Mutating a nanobody against a lysine--tRNA ligase

The target is lysine--tRNA ligase from a Chloroflexota bacterium: MPAEAADLHADQRRFLARLADRVRSAAGAPDSGDDWQSLIFDIARAEDVPPRRAFEAIYLAFLGRPNGPRAGWLLASLDRGFVRERAWEASGWTAAGPPERLPVGG

The starting nanobody, numbered sequentially along its chain, is: QVQLQESGGGLVQPGGSLRLSCAASGFTFSRYEMRWYRQAPGEEREFVAFIIGKIGFTNYADSVKGRFTISRDNGKNTLYLQMNSLKPEDTAVYFCVAILGVRRPSWGQGTQVTVSS

Backbone model:
């Protein structure tokens, strides 16, 4: 987890938690960069999170910076289970107790 | 059976260079985040660099930016760390780490780097 994940706000954490939950569904699991991009927009809309903040959440959680390439293409290049677990971990990163000693940002 | 084997460590003078390698097997190398960590005597393990994504997005600890370069060869399942302008404070055991998921890091055995005149 990049250290910059500490900069996530509550709405971004809620977005990432929903992303993790949606990636787990076998039916409709995203495959292409465009599928992932559509999923990001769908979740942002459902959670009332502006798309810019949803993209920033992904970039902070996965790249450790507030910007990045097309988010859908980034996620499509990664293992789906890895994406799910990183998004879930980032959604709770500042909760009581950090992750294990592996400094995934800390 | 994830396996990570580091090599390329050794003794080098300040200002010198070393290139570490980490041979990886047992997982789809290109689809995960890979990291380098280091541990100096009496210190906790510290983050050095990571690489993630197909194009190879990278991030570095401030202490190594501009001097170290993380890279990988997905065709050879090998992670690299090019270390230039080495300083005595870079002396540590360097570990290759595969981040497979939450609390599922896989660690290599480590390779010793010693920077001494």
């Amino acid at each position: 987890m990049p250290a910059e994940a500490a900069d996530l706000h509550a709405d971004q954490r809620r977005f990432l938690a929903r992303l993790a939950d949606r990636v787990r569904s076998a039916a409709g699991a995203p495959d292409s960069g465009d599928d992932w991009q559509s999923l990001i927009f769908d979740i942002a809309r459902a959670e009332d999170v502006p798309p810019r903040r949803a993209f920033e959440a992904i970039y902070l959680a996965f790249l450790g910076r507030p910007n990045g390439p097309r988010a859908g293409w980034l996620l499509a290049s990664l293992d789906r289970g890895f994406v799910r677990e990183r998004a879930w971990e980032a959604s709770g990163w500042t909760a009581a107790g950090p992750p294990e000693r592996l400094p995934v940002g800390g | 059976q994830v396996q990570l084997q580091e090599s390329g460590g050794g003794l080098v003078q300040p200002g010198g260079s070393l290139r570490l390698s980490c041979a990886a097997s047992g997982f789809t190398f290109s689809r995960y985040e890979m990291r380098w960590y280091r541990q100096a005597p009496g210190e906790e393990r510290e983050f050095v660099a990571f690489i993630i994504g197909k194009i190879g997005f990278t991030n570095y600890a401030d202490s190594v930016k501009g001097r170290f370069t993380i890279s990988r060869d997905n065709g050879k399942n090998t992670l690299y760390l090019q270390m230039n302008s080495l300083k005595p404070e870079d002396t540590a055991v360097y570990f290759c780490v595969a981040i497979l998921g939450v609390r599922r890091p896989s660690w290599g055995q480590g390779t010793q780097v010693t920077v001494s005149s």

All structures and binding outcomes here are computational predictions, and none has been measured.

How should N59S with R103K rank against the starting design, the first baseline? Far below it. The binder's N59, in CDR2, hydrogen-bonds to the backbone of target L63, while its R103, in CDR3, forms a salt bridge with target E100. Shorter side chains may miss those partners, but the variant cannot be placed reliably, and both mutations are dropped.

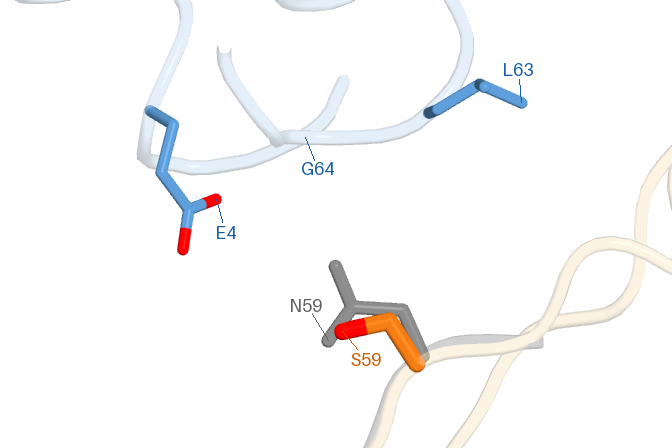
N59S overlaid on the earlier pose, with the old side chain gray, the new one orange and target E4, L63 and G64 blue. The close-ups each come from a single predicted structure, whose polar contacts are dashed; the description keeps to bonds found in a majority of the models.

Would V97Y make the binder better? Probably not; it looks far worse. V97, at the base of CDR3, has no steady contact with the target. A bulky tyrosine may disturb the loop's footing, though no dependable complex emerges to show this. Valine stays.

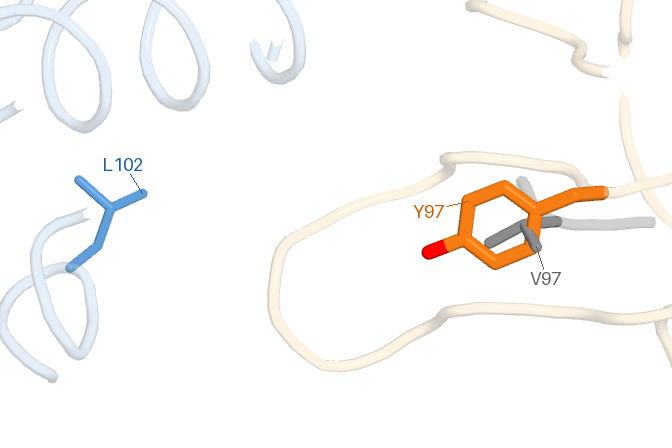
V97Y beside target L102.

Does R31Y with R103Y hurt binding? Yes, predicted binding suffers badly, and the baseline stands. The binder's R31, in CDR1, hydrogen-bonds to the backbones of target A76 and D79 and rests against D79. The tyrosines remove positive charge near the target's acidic D79 and E100, a plausible cost, but the variant's position is too uncertain to say more.

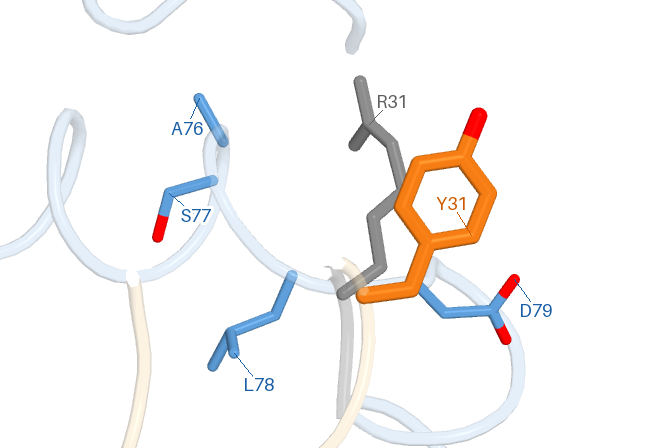
R31Y overlaid on the earlier pose, with target A76, S77, L78 and D79.

What do R104K and P105R do to affinity? Predicted affinity falls sharply, so neither is kept. In the baseline, R104 forms a salt bridge with target E85, and P105 lies against target L102. Lysine keeps the charge with less reach, while arginine puts a flexible, charged group by a leucine. Either might explain why no convincing binding mode is found.

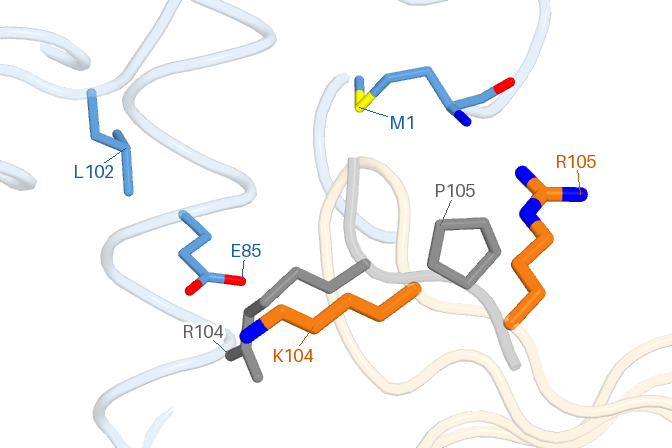
R104K and P105R with target M1, E85 and L102.

Where does R35K with I99M rank against the baseline? Far below it, and both are discarded. The binder's R35 sits near the like-charged target R86, and lysine retains that charge. Its I99 nestles against target F82 and L102, where a more flexible methionine may fit less well. The new contacts cannot be modelled with confidence.

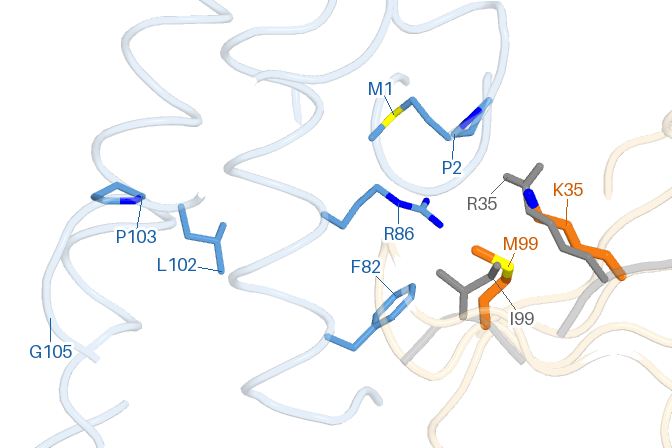
R35K and I99M with target residues including F82, R86 and L102.

Would S30T improve the binder? Probably, yes, and it joins the baseline. Serine and threonine alike only graze target S77 from this CDR1 position, and the binder's P105 loses its contact with target L102. The contacts do not explain the gain.

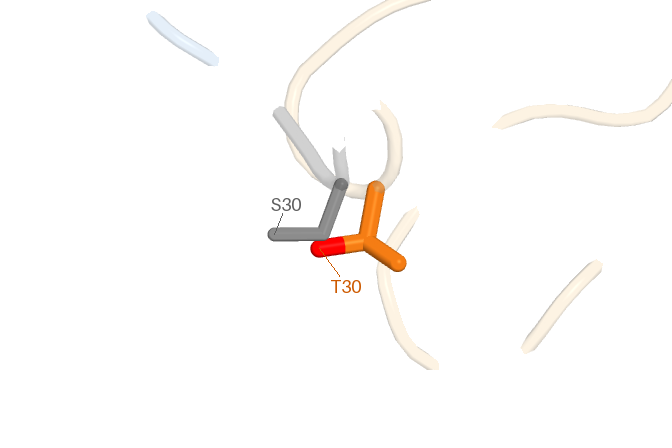
S30T, with no target residue near enough to draw.

Does L100I with V102P harm binding? Yes, it is predicted to, and this CDR3 pair is dropped. Binder position 100 only brushes target F82 either way. Proline keeps valine's packing against target E85 and E89 but loses the backbone hydrogen bond to E85, consistent with its lack of an amide hydrogen. This step cannot show which mutation is responsible.

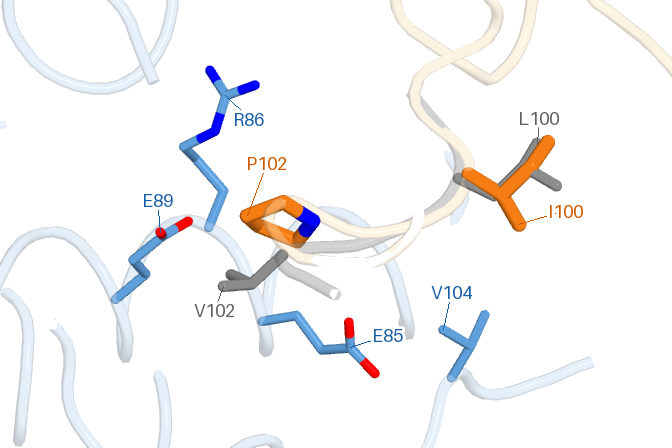
L100I and V102P, with the old binder overlaid on the new pose beside target E85, R86, E89 and V104.

How do F50I and R104Y affect affinity? Computed affinity drops steeply, and the baseline holds. The binder's F50, in CDR2, presses against target P2 and L63, whereas isoleucine merely skims target F62. Neither R104 in this baseline nor its tyrosine replacement has a steady partner. The binder shifts, gaining contacts between its K54 and target S77, which may not make up for the lost aromatic packing.

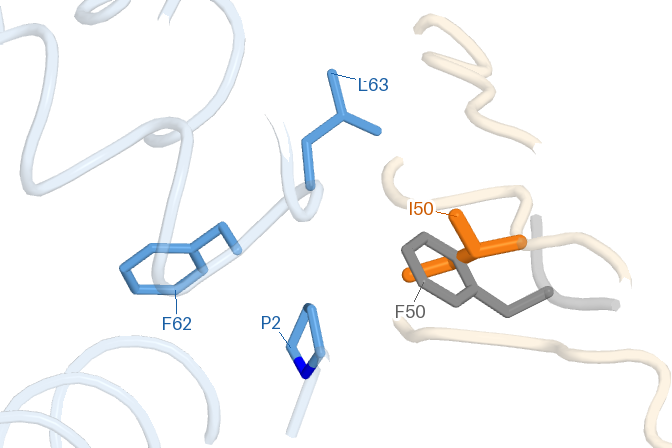
F50I with target P2, F62 and L63.

How should V102P with P105E rank against the baseline? About level, so neither is adopted. Proline again loses the hydrogen bond to target E85, binder position 105 has no steady contact before or after, and the binder's I99 leaves target F82. That hydrogen bond therefore seems dispensable, unless P105E compensates.

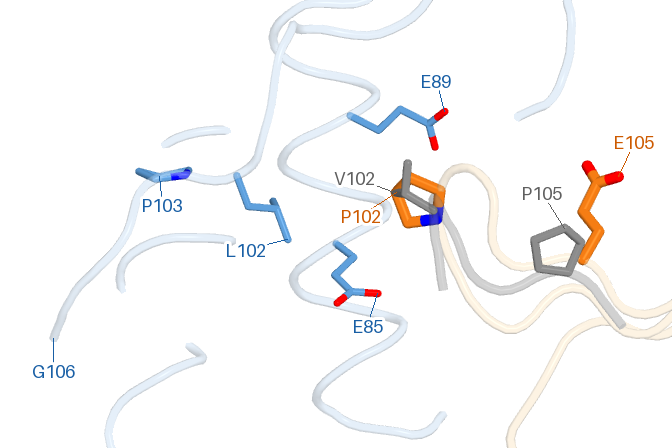
V102P and P105E with target residues including E85, E89 and L102.

Would F57V with V102H make a better binder? Probably, yes, and both are carried forward. In CDR2, the smaller valine keeps hydrophobic contact with target L63 and P69 but gives up L74. Histidine loses the contacts with target E85 and E89.

The binder also shifts. Its R35 meets target L102, its K54 gains a backbone hydrogen bond with target S77, and its R31 bonds to target A76 in place of L78. Meanwhile, its F50 leaves target P2 and its N59 releases target L63. The gain may come from this reseating, and neither mutation can be credited alone.

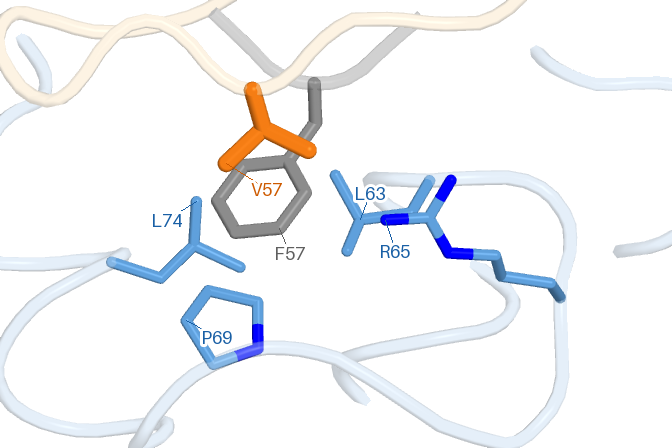
F57V with target L63, R65, P69 and L74.

Does R31K with V57T hurt binding? Yes, severely in the prediction, so both are rejected. Lysine keeps the backbone pairing with target D79 but loses arginine's hydrogen bond to target A76 and its packing on L78 and D79. The more polar threonine holds target L63 but not P69. Thinner packing at both sites probably contributes.

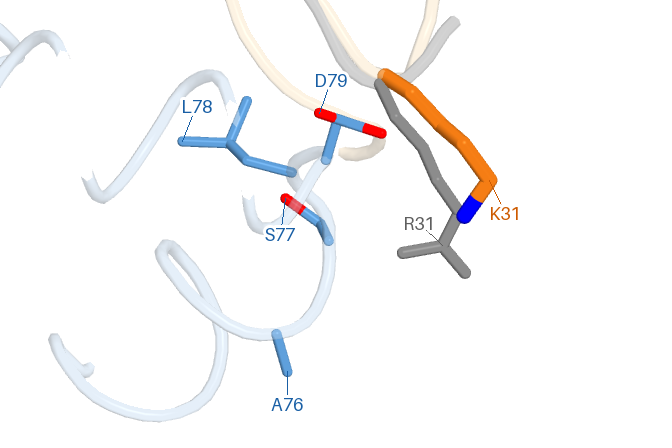
R31K with target A76, S77, L78 and D79.

What is the effect of I99V on affinity? It is expected to decrease, so isoleucine stays. I99 packs against target L102, whereas valine, one carbon smaller, only grazes target F82, R86 and L102. This single mutation suggests that the position needs enough hydrophobic bulk to reach the surface.

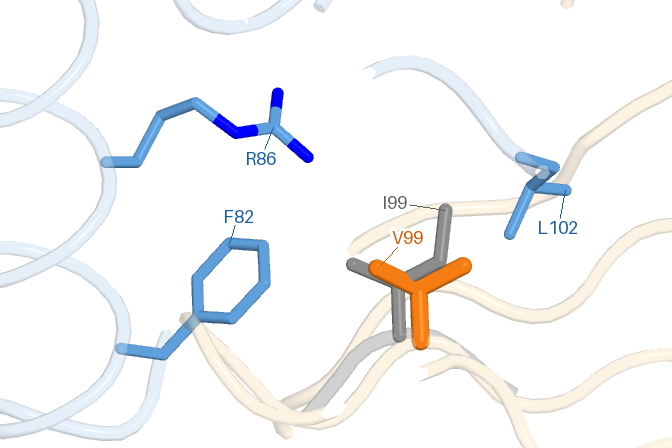
I99V with target F82, R86 and L102.

Where does R31K with E33P stand against the baseline? Far below it, and neither is kept. The binder's E33, in CDR1, lies against target F82 and forms a salt bridge with target R86. Proline cannot make that bridge, and lysine may again weaken the contacts around target D79. Both are inferences, as the variant has no reliable placement.

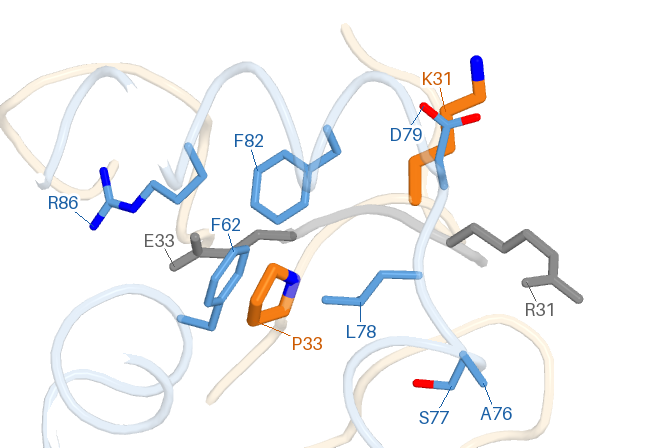
R31K and E33P with target residues including A76, D79, F82 and R86.

Would I55L make the binder better? Probably not; it looks unchanged, and I55 stays. This CDR2 side chain trades target P69 and L74 for W73 while still touching S77. The binder's N59 regains its hydrogen bond to target L63 as its K54 loses one to target S77, so the changes may cancel.

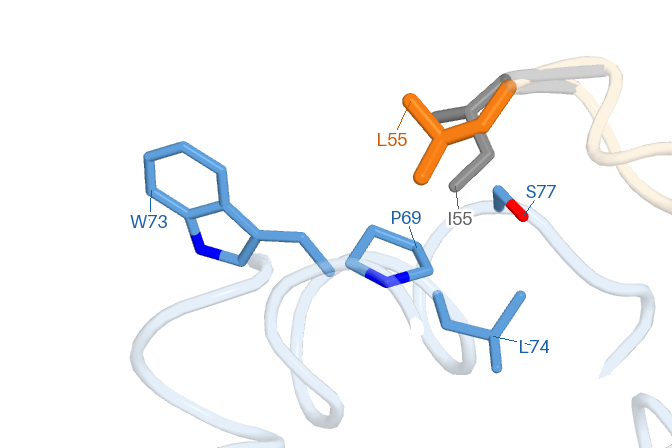
I55L with target P69, W73, L74 and S77.

Does F29A with P105I harm binding? No, it is predicted to help, and both enter the baseline. Binder position 29, in CDR1, has no steady target contact either way. Position 105 loses its packing on target L102, as do the binder's R35 and I99. In exchange, its I52 reaches target F62, and its H102 gains a backbone hydrogen bond to target E85 and packing on W88. The loops may settle more favorably through either mutation or both.

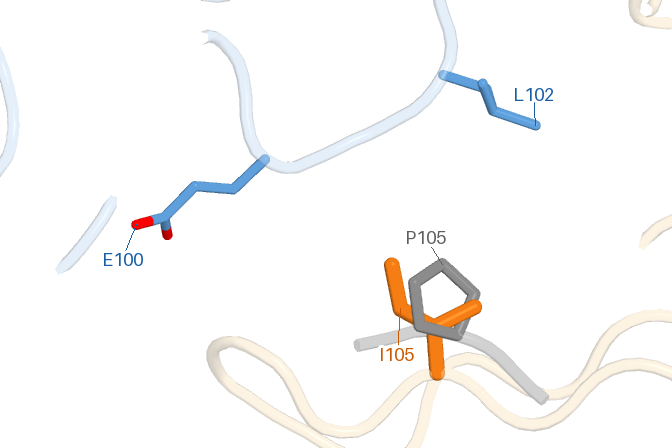
P105I with target E100 and L102.

How does I52Q affect affinity? There is no discernible predicted effect, and I52 is retained. In CDR2, isoleucine packs against target F62, L78 and F82. Glutamine keeps the L78 contact and hydrogen-bonds to the F62 backbone, which may offset the lost packing.

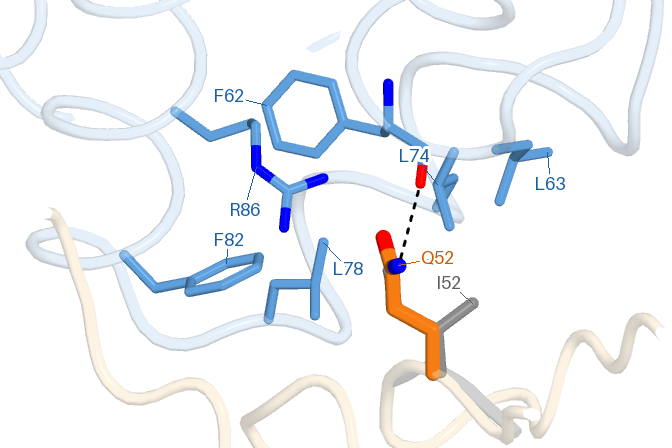
I52Q with target residues including F62, L78 and F82.

The best design overall carries F29A, S30T, F57V, V102H and P105I. It ranks far above the start and has a confidently predicted interface: QVQLQESGGGLVQPGGSLRLSCAASGFTATRYEMRWYRQAPGEEREFVAFIIGKIGVTNYADSVKGRFTISRDNGKNTLYLQMNSLKPEDTAVYFCVAILGHRRISWGQGTQVTVSS

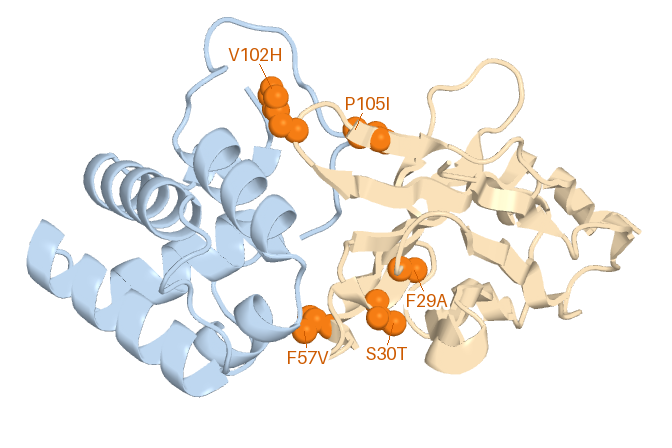
The final complex, with the target pale blue, the binder pale orange and side chains that differ from the start as orange spheres.

What does this target want from a binder? The predictions favor a CDR1 with arginine at 31 against target L78 and D79, tyrosine at 32 against target D79 and F82, and glutamate at 33 facing target R86. They also favor hydrophobic side chains nearby: an aromatic at 50 on target L63, valine at 57 on target L63 and P69, and isoleucine at 99 by target F82 and L102. The binder's H102 and R104 engage target E85, while its framework Y37 and W107 cover target L102. Binder positions 32, 37 and 107 are never varied, so their roles rest on modelled contacts alone.

The predictions tolerate glutamine at 52 and leucine at 55, and disfavor tyrosine at 97 and valine at 99. They also argue against replacing the binder's R31, E33, F50, R103 or R104, although that evidence comes only from paired mutations.